An asparagine on a β-strand, surrounded by leucine, isoleucine and valine side chains, is the most distinctive residue of this site on a bacterial DUF302 domain-containing protein. The binder is a three-helix minibinder of 67 residues. All structures and changes in binding described here are computed, not measured.

Target sequence: MRYGRTITLDGPFEHVQRDVRQALADQGFGVLTEIDVQATLKAKLDQDIEPYLILGACNPPLAHRALGVDRSVGLLLPCNVVVRGDGDRVIVEVIDPDTMVTLTGLDAMAPVAEEAGRRLDAALGSLVGPRHGAREK

Starting binder: SSEELLEQLEEVKRIAKQKGYDGFARLAQRAMDILRKAMAAGDTEKAEKGAGVVITKFLILLLQSPN

In silico complex, binder last:
Amino acid sequence: MRYGRTITLDGPFEHVQRDVRQALADQGFGVLTEIDVQATLKAKLDQDIEPYLILGACNPPLAHRALGVDRSVGLLLPCNVVVRGDGDRVIVEVIDPDTMVTLTGLDAMAPVAEEAGRRLDAALGSLVGPRHGAREK
Amino acid sequence: SSEELLEQLEEVKRIAKQKGYDGFARLAQRAMDILRKAMAAGDTEKAEKGAGVVITKFLILLLQSPN
């Protein structure tokens, strides 16, 4: 089951994750938080998984607008971006910001969600191309 | 499936209450209510995405928790 938009990229995990960070930055999203899920699950549960990174991407003006609509939306912020290994490829997944509208039920959230979605789509679109051999899903 | 997401949201709510994360417990309940309405209406795509977001955010909270 998908919770947002997914693309699959060729390339070493470390190169792809750096490219993802740059693509987000180009659209005004700084990475405020990150979780190395592979390391965390190994440390806490002694479980082995693929390289799996969760980035918390924040565009400060958009976050400020979202909080202005509903302070509780902070439970959904920052926007999660997953970068995870899949054999020779890397999967990049971005949360669907329209879920802020669905979960708050507030129409006033829609302009914020739309702009966030547009920028996140542009970030993913910049990663898809001949260099990575990527296929959008 | 929508049924699987409802089960997961119920578990999120239970754990959130147990750990004192009242905001997440309310969010999980709201996501369940939205999903049940969508199931009755026969169009679950948006509600399933919302459920997935709540589940994922809660799992992230647990991963960052010291306990």

Binder helix 2 lies against target Leu75 and Thr102 to Thr104. Helix 3 runs from target Asp96 and Thr99, past that asparagine, Asn80, to target Lys44.

## Candidate 1: across the three helices

According to the prediction, Leu5→Met/Ile34→Tyr/Lys46→Ser binds far worse than the starting design. Originally, binder Ile34 rests on target Thr102, binder Lys46 grazes it, and binder Leu5 has no stable contact. The mutant cannot be placed reliably. Crowding by the tyrosine is plausible, but the three mutations are not separated.

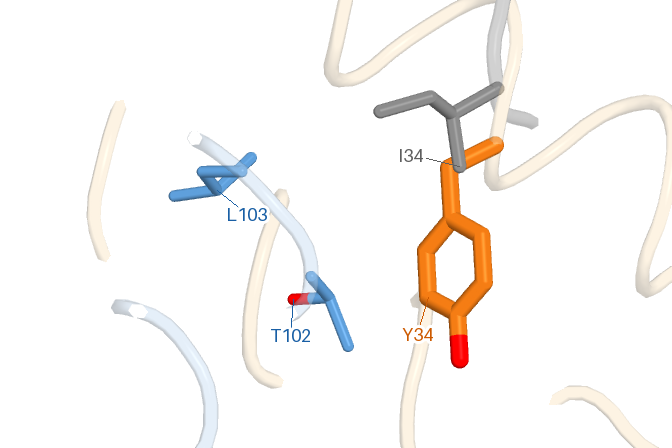
Ile34→Tyr beside target Thr102 and Leu103, with the old side chain gray, the new one orange and target residues blue. Here and below, any dashes link polar atoms that lie close in one sampled model; some don't hold up in repeat predictions, and the text doesn't count them.

## Candidate 2: acids on helix 3

The complex with Val53→Glu/Leu62→Met/Gln64→Asp is likely looser than with the starting design. Binder Glu53 meets target Ile95, Thr99 and Leu103 as valine did, probably at the cost of stripping water from a charge. Binder Asp64 only skims target Ile35, where glutamine packed, and position 62 stays marginal.

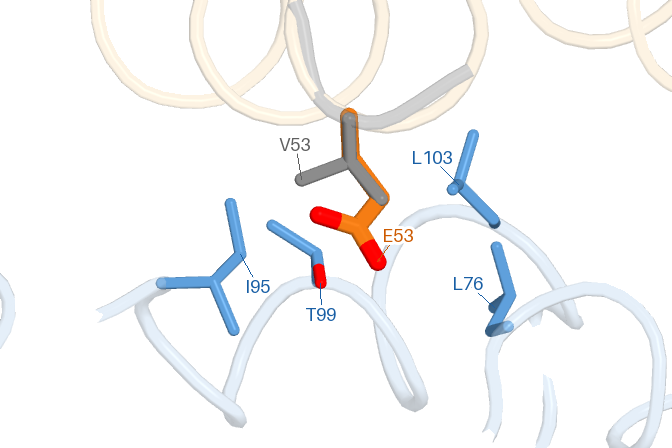
Val53→Glu among target Leu76, Ile95, Thr99 and Leu103.

## Candidate 3: the face of helix 2

Leu27→Gln/Arg30→Leu severely undermines the predicted interaction. In the starting design, binder Leu27 covers target Leu75, and binder Arg30 hydrogen-bonds to the backbone of target Leu103 and Thr104. No dependable complex emerges, but glutamine is less hydrophobic and a leucine side chain cannot make those bonds, so either could contribute.

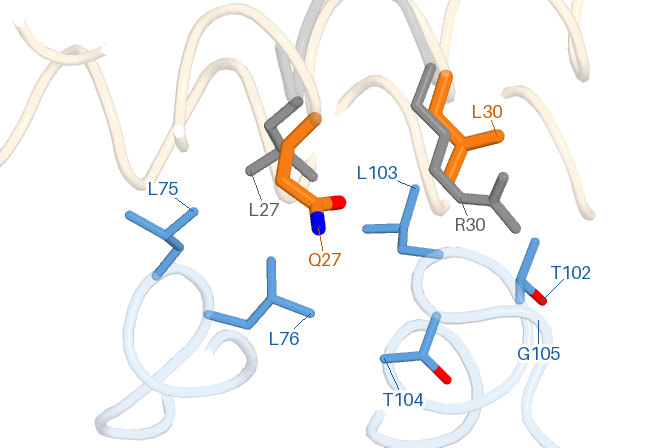
Leu27→Gln/Arg30→Leu near target Leu75, Leu103 and Thr104.

## Candidate 4: two rings on helix 3

With Thr56→Phe/Lys57→Tyr, the binder is expected to bind more avidly, and this becomes the best design so far. Binder Thr56 hardly reached the target, whereas Phe56 packs against target Ile54, Asn80, Val82 and Ile95.

Binder Tyr57 keeps lysine's hydrogen bonds to the backbone of target Leu76 and Pro78 and to the Asn80 side chain. It adds one to the Asn80 backbone, plus packing against target Asn80 and Ile95. Binder Val53 loses target Leu103, but together the rings appear to fill this largely hydrophobic surface better while satisfying its polar groups.

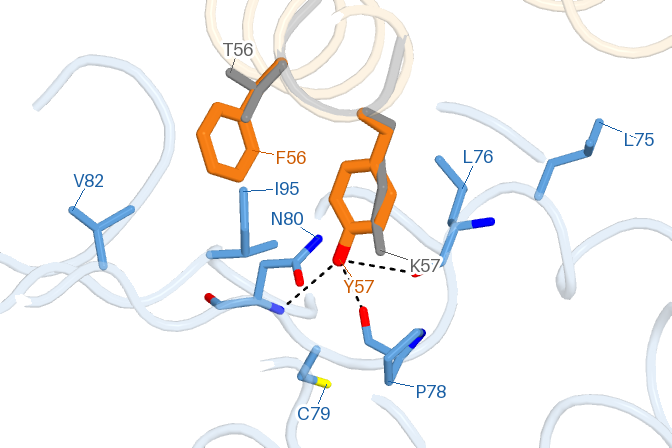
Thr56→Phe/Lys57→Tyr against target Leu76, Pro78, Asn80, Val82 and Ile95.

## Candidate 5: tryptophan at 24

For Phe24→Trp, predicted binding stays about the same, and the mutation is not kept. Either ring lies on target Leu75. Binder Phe56 picks up target Tyr3, while binder Tyr57 loses its bond to the side chain of target Asn80, so the extra bulk brings no evident net benefit.

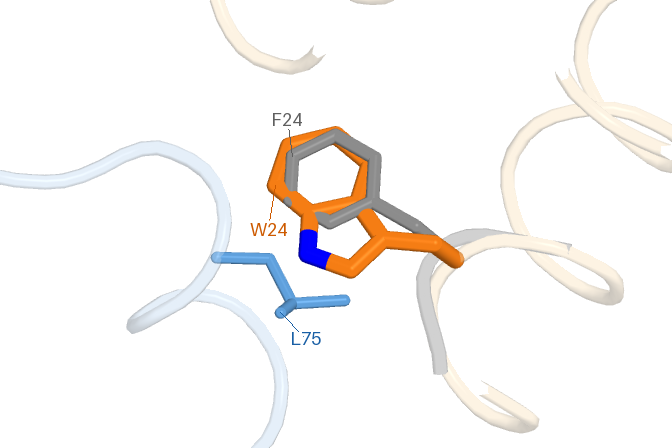
Phe24→Trp beside target Leu75.

## Candidate 6: asparagine at 48

Glu48→Asn roughly ties with the best design so far on predicted affinity and is left behind. Binder Glu48 has no persistent partner here, and asparagine merely brushes target Met1, so the charge seems to matter little.

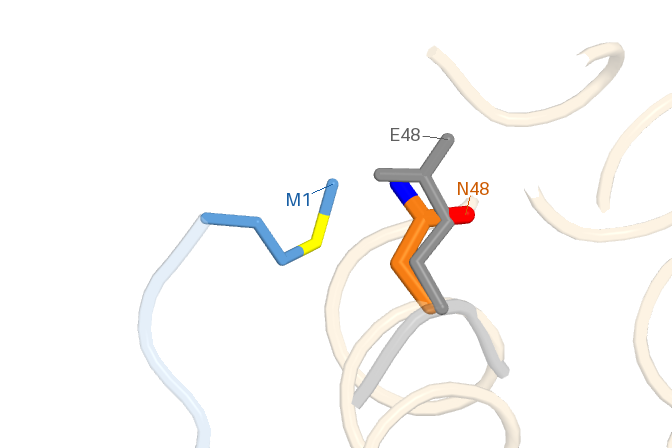
Glu48→Asn near target Met1.

## Candidate 7: isoleucine at 24

The Phe24→Ile variant is predicted to bind worse than the best design so far. Isoleucine still contacts target Leu75, and binder Val53 even regains target Leu103, so the contacts do not explain the drop. Since tryptophan is tolerated, a broad aromatic face may cover this leucine better than a branched chain.

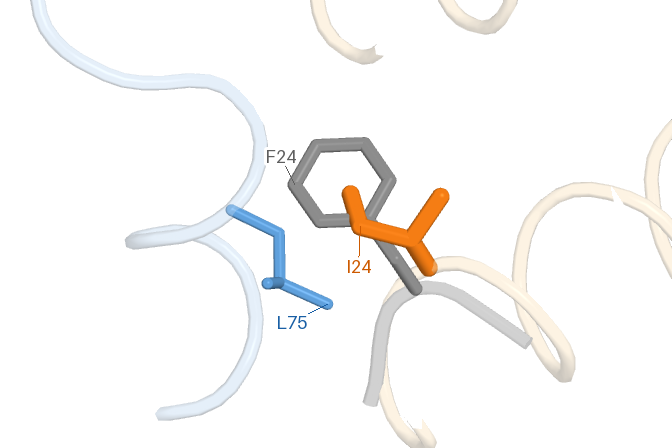
Phe24→Ile beside target Leu75.

## Candidate 8: positions 46 and 50

The modelled complex with Lys46→Gln/Gly50→Leu is likely far looser than with the best design so far. Binder Lys46 only grazes target Thr102, while binder Gly50 lies just against target Thr99 and Leu103. The mutant has no trustworthy placement, perhaps because leucine needs more room than that gap offers.

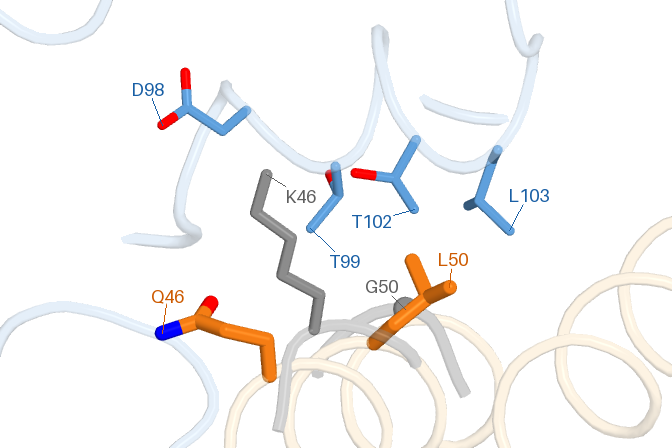
Lys46→Gln/Gly50→Leu facing target Asp98, Thr99, Thr102 and Leu103.

## Candidate 9: methionine at 23

Gly23→Met weakens the computed interaction. Glycine sits at the fringe of target Leu75, and methionine makes only glancing contact with target Ser72 and Leu75. Meanwhile binder Phe24 loses its packing on that leucine, suggesting that the new side chain disturbs a useful contact without replacing it.

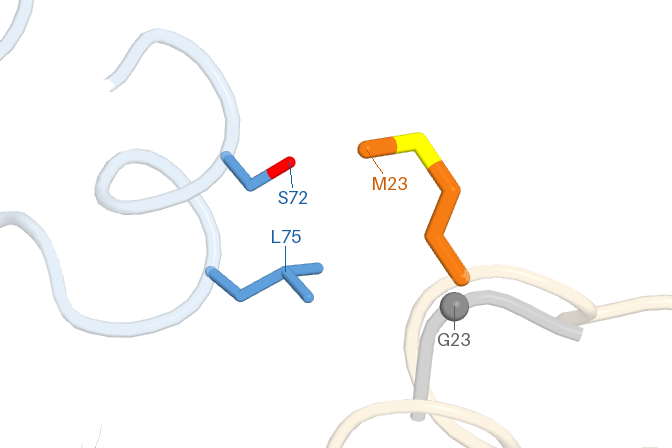
Gly23→Met near target Ser72 and Leu75.

## Candidate 10: positions 24 and 63

With Phe24→Leu/Leu63→Phe, the binder is expected to bind much less avidly. Beforehand, binder Phe24 covers target Leu75, and the backbone of binder Leu63 hydrogen-bonds to target Lys44. The new arrangement is too uncertain to read. Losing one ring, having to accommodate the other, or both could be responsible.

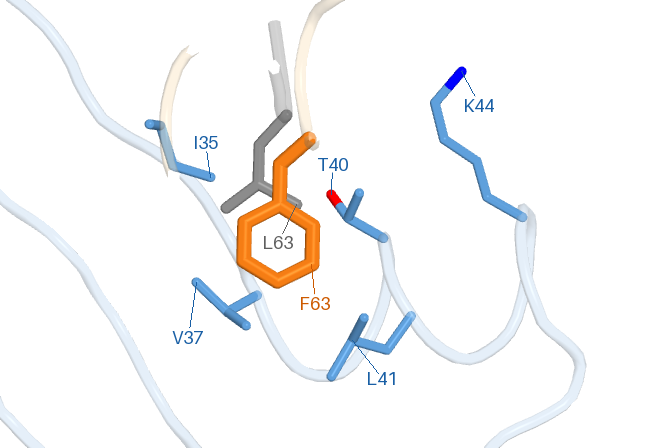
Leu63→Phe among target Ile35, Val37, Thr40, Leu41 and Lys44.

## Candidate 11: isoleucine at 52

For Gly52→Ile, predicted binding deteriorates relative to the best design so far. Glycine lightly touches target Tyr3, and isoleucine finds no lasting partner at all. The added bulk buys no packing, though so small a contact change hardly explains the loss.

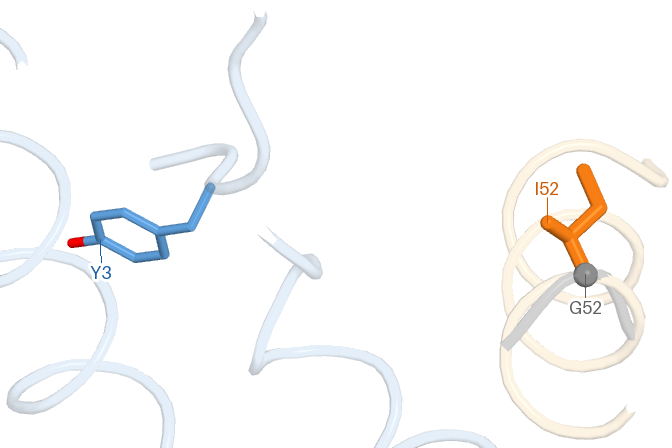
Gly52→Ile near target Tyr3.

## Candidate 12: phenylalanine at 57

Tyr57→Phe loses heavily on predicted affinity against the best design so far. The ring still packs against target Leu76, Asn80 and Ile95, but the hydrogen bonds to target Leu76, Pro78 and Asn80 vanish, and binder Phe56 loses target Ile95.

Only a hydroxyl has been removed, which makes this a clean comparison. Backbone groups covered by a ring generally need a partner to replace water, and phenylalanine probably leaves them unsatisfied.

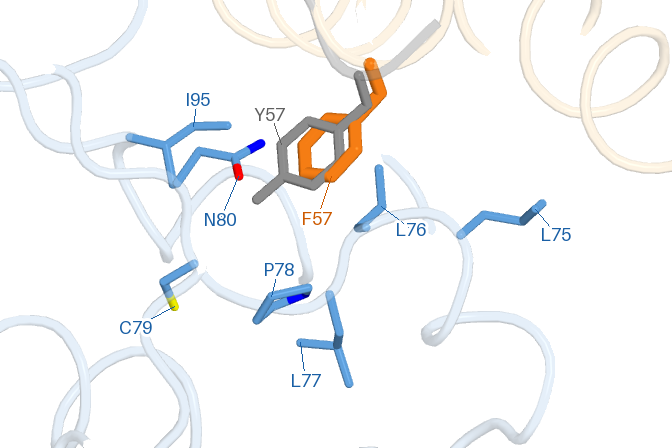
Tyr57→Phe against target Leu76, Pro78, Asn80 and Ile95.

## Candidate 13: positions 31 and 48

According to the prediction, Ala31→Leu/Glu48→Ile binds far worse than the best design so far. Binder Ala31 just reaches target Leu103, and binder Glu48 has no steady contact. No reliable complex is found. Since position 48 tolerates asparagine, crowding at 31 is the more natural suspect, although Ile48 is not cleared.

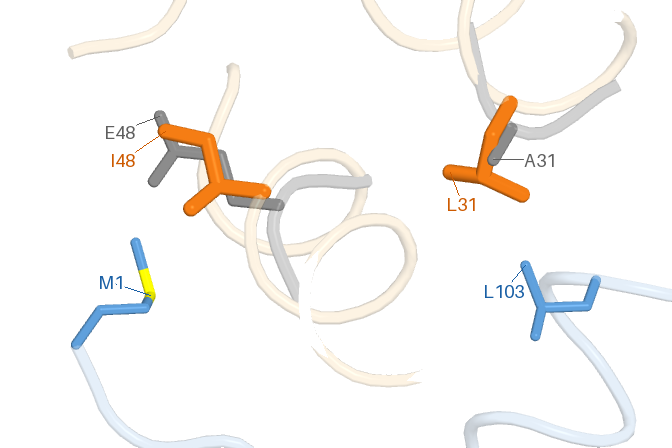
Ala31→Leu/Glu48→Ile with target Leu103 and Met1.

## Candidate 14: positions 49 and 50

The complex bearing Lys49→Asn/Gly50→Arg is predicted to be much looser. Binder Lys49 normally forms a salt bridge with target Asp96 and lies along target Tyr3 and Thr99. Asparagine cannot supply that charge, and arginine adds bulk where glycine approaches target Thr99 and Leu103. Both could hurt, but there is no credible mutant complex to inspect.

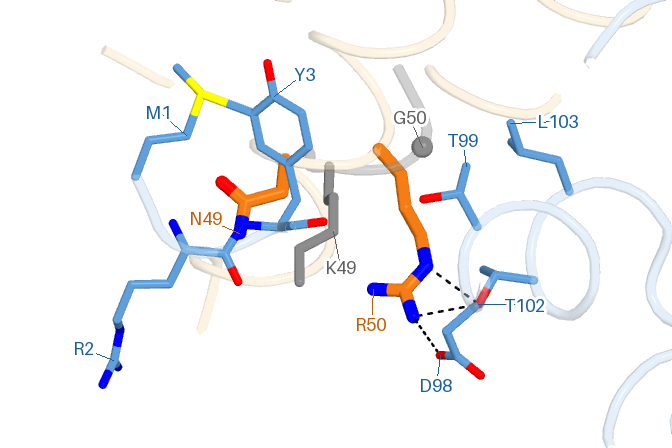
Lys49→Asn/Gly50→Arg near target Tyr3, Thr99, Thr102 and Leu103.

## Candidate 15: isoleucine at 57

Tyr57→Ile undermines the modelled interaction. Of tyrosine's hydrogen bonds and packing, only the packing on target Leu76 survives, while binder Leu63 gains target Val37. The loss is smaller than with phenylalanine, possibly because isoleucine covers less of the polar backbone that neither can satisfy.

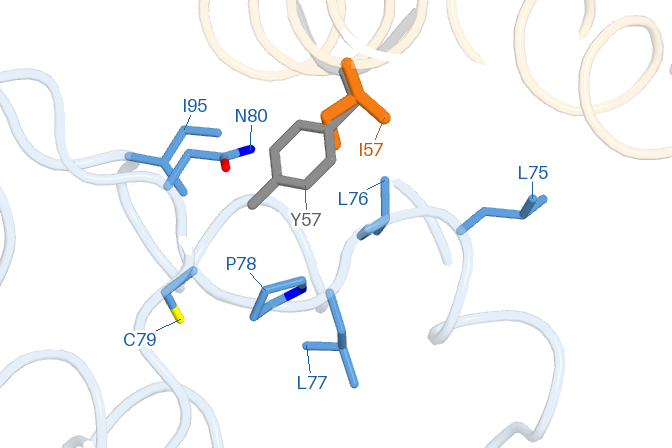
Tyr57→Ile with target Leu76, Pro78, Asn80 and Ile95.

## Candidate 16: tryptophan at 57

With Tyr57→Trp, the binder is expected to bind far less avidly. Tyrosine's network with target Leu76, Pro78 and Asn80 gives way to no well-defined binding mode. Tryptophan can donate a hydrogen bond, but its larger ring and differently placed donor probably do not fit.

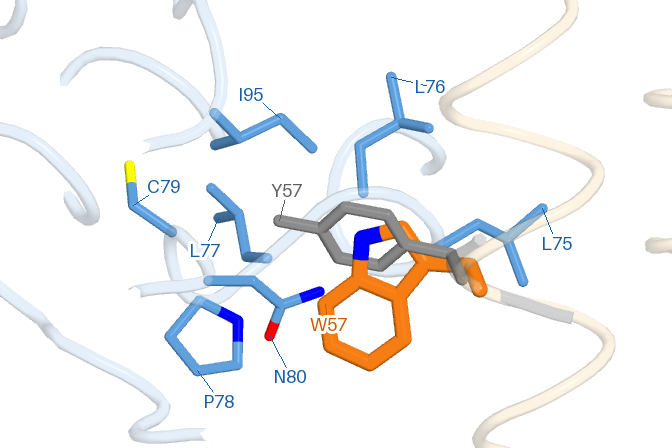
Tyr57→Trp near target Leu76, Pro78, Asn80 and Ile95.

## Candidate 17: positions 5, 50 and 59

For Leu5→Phe/Gly50→Ala/Leu59→Gln, predicted binding improves, and all three mutations are carried forward. Binder Phe5 reaches target Met1, where leucine had no stable contact. Binder Ala50 turns glycine's faint contact into packing on target Thr102 and Leu103, while position 59 stays off the interface.

Elsewhere, binder Leu27 gains target Leu103 and binder Leu63 gains target Val37, though binder Tyr57 loses its bond to the target Asn80 side chain. A methyl may fill a gap too small for leucine or arginine, but position 50 is never changed alone, so the credit belongs to the set.

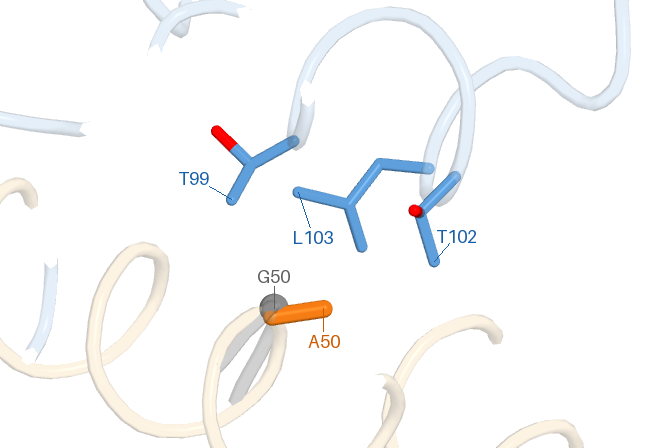
Gly50→Ala facing target Thr99, Thr102 and Leu103.

## Candidate 18: glutamate at 65

Ser65→Glu wins on predicted affinity and joins the best design so far. Both residues hydrogen-bond to target Lys44 through their backbone, so the contacts do not explain the gain. Attraction between glutamate and that lysine is plausible, although no salt bridge appears.

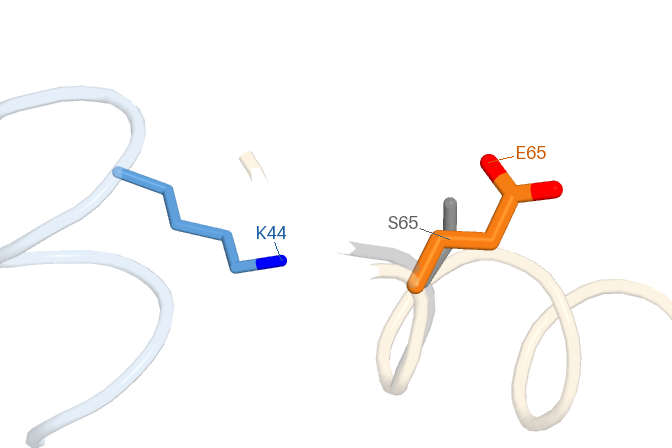
Ser65→Glu beside target Lys44.

## Candidate 19: positions 24, 30 and 53

The Phe24→Tyr/Arg30→Leu/Val53→Ile variant is predicted to bind far worse and is dropped. Binder Tyr24 adds a hydrogen bond to the backbone of target Leu75, and binder Ile53 adds packing on target Tyr3. However, binder Leu30 keeps only arginine's packing, losing its bonds to target Leu103 and Thr104. Binder Lys49 also loses target Thr99, and binder Phe56 loses target Tyr3. Both candidates containing Arg30→Leu fare very poorly, which implicates the arginine without isolating it.

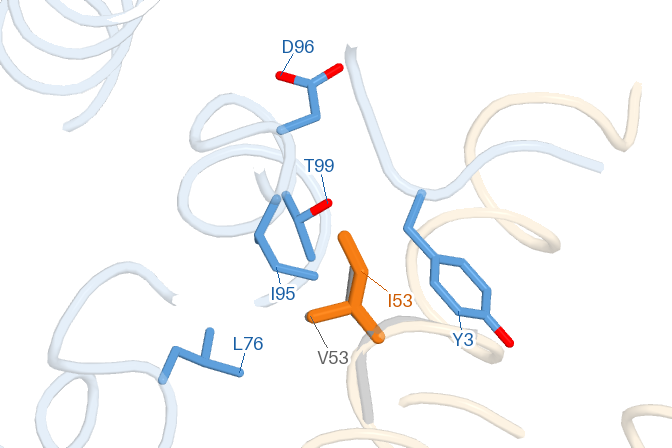
Val53→Ile among target Tyr3, Leu76, Ile95, Asp96 and Thr99.

## What the predictions favor

The best design overall is candidate 18, carrying Leu5→Phe/Gly50→Ala/Thr56→Phe/Lys57→Tyr/Leu59→Gln/Ser65→Glu. It is predicted to bind far better than the starting design, with a confidently modelled interface.

Its sequence: SSEEFLEQLEEVKRIAKQKGYDGFARLAQRAMDILRKAMAAGDTEKAEKAAGVVIFYFQILLLQEPN

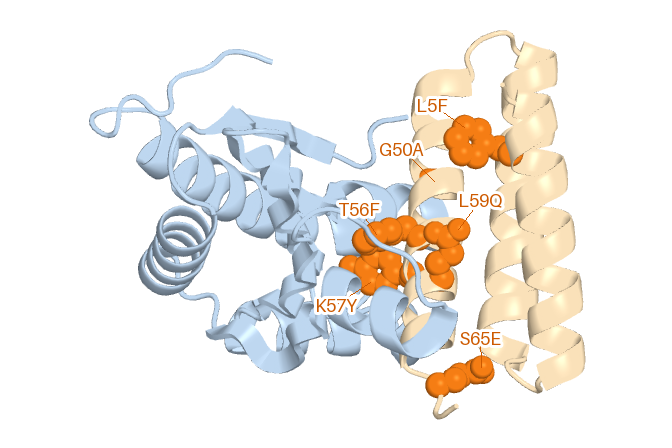
The final complex, with the target pale blue, the binder pale orange and side chains that differ from the start as orange spheres.

Most clearly, the predictions favor tyrosine at binder position 57, which packs its ring while hydrogen-bonding to the backbone of target Leu76, Pro78 and Asn80. Beside it, they favor binder Phe56 over the hydrophobic strand residues. Target Leu75 appears best served by an aromatic ring at binder position 24, accompanied by Leu27.

With less direct evidence, they favor compact hydrophobic residues facing target Thr99 to Leu103, namely binder Ala31, Ile34, Ala50 and Val53. Around these, they support binder Arg30 for the target backbone, binder Lys49 for target Asp96 and binder Phe5 for target Met1. Binder Glu65, near target Lys44, helps as a single mutation.

The predictions argue against phenylalanine, isoleucine or tryptophan at binder position 57, isoleucine at 24, and bulky replacements for binder Gly23 or Gly52. More tentatively, they also disfavor large side chains at 31 or 50, an acid at 53, and removing the basic residues at 30 and 49.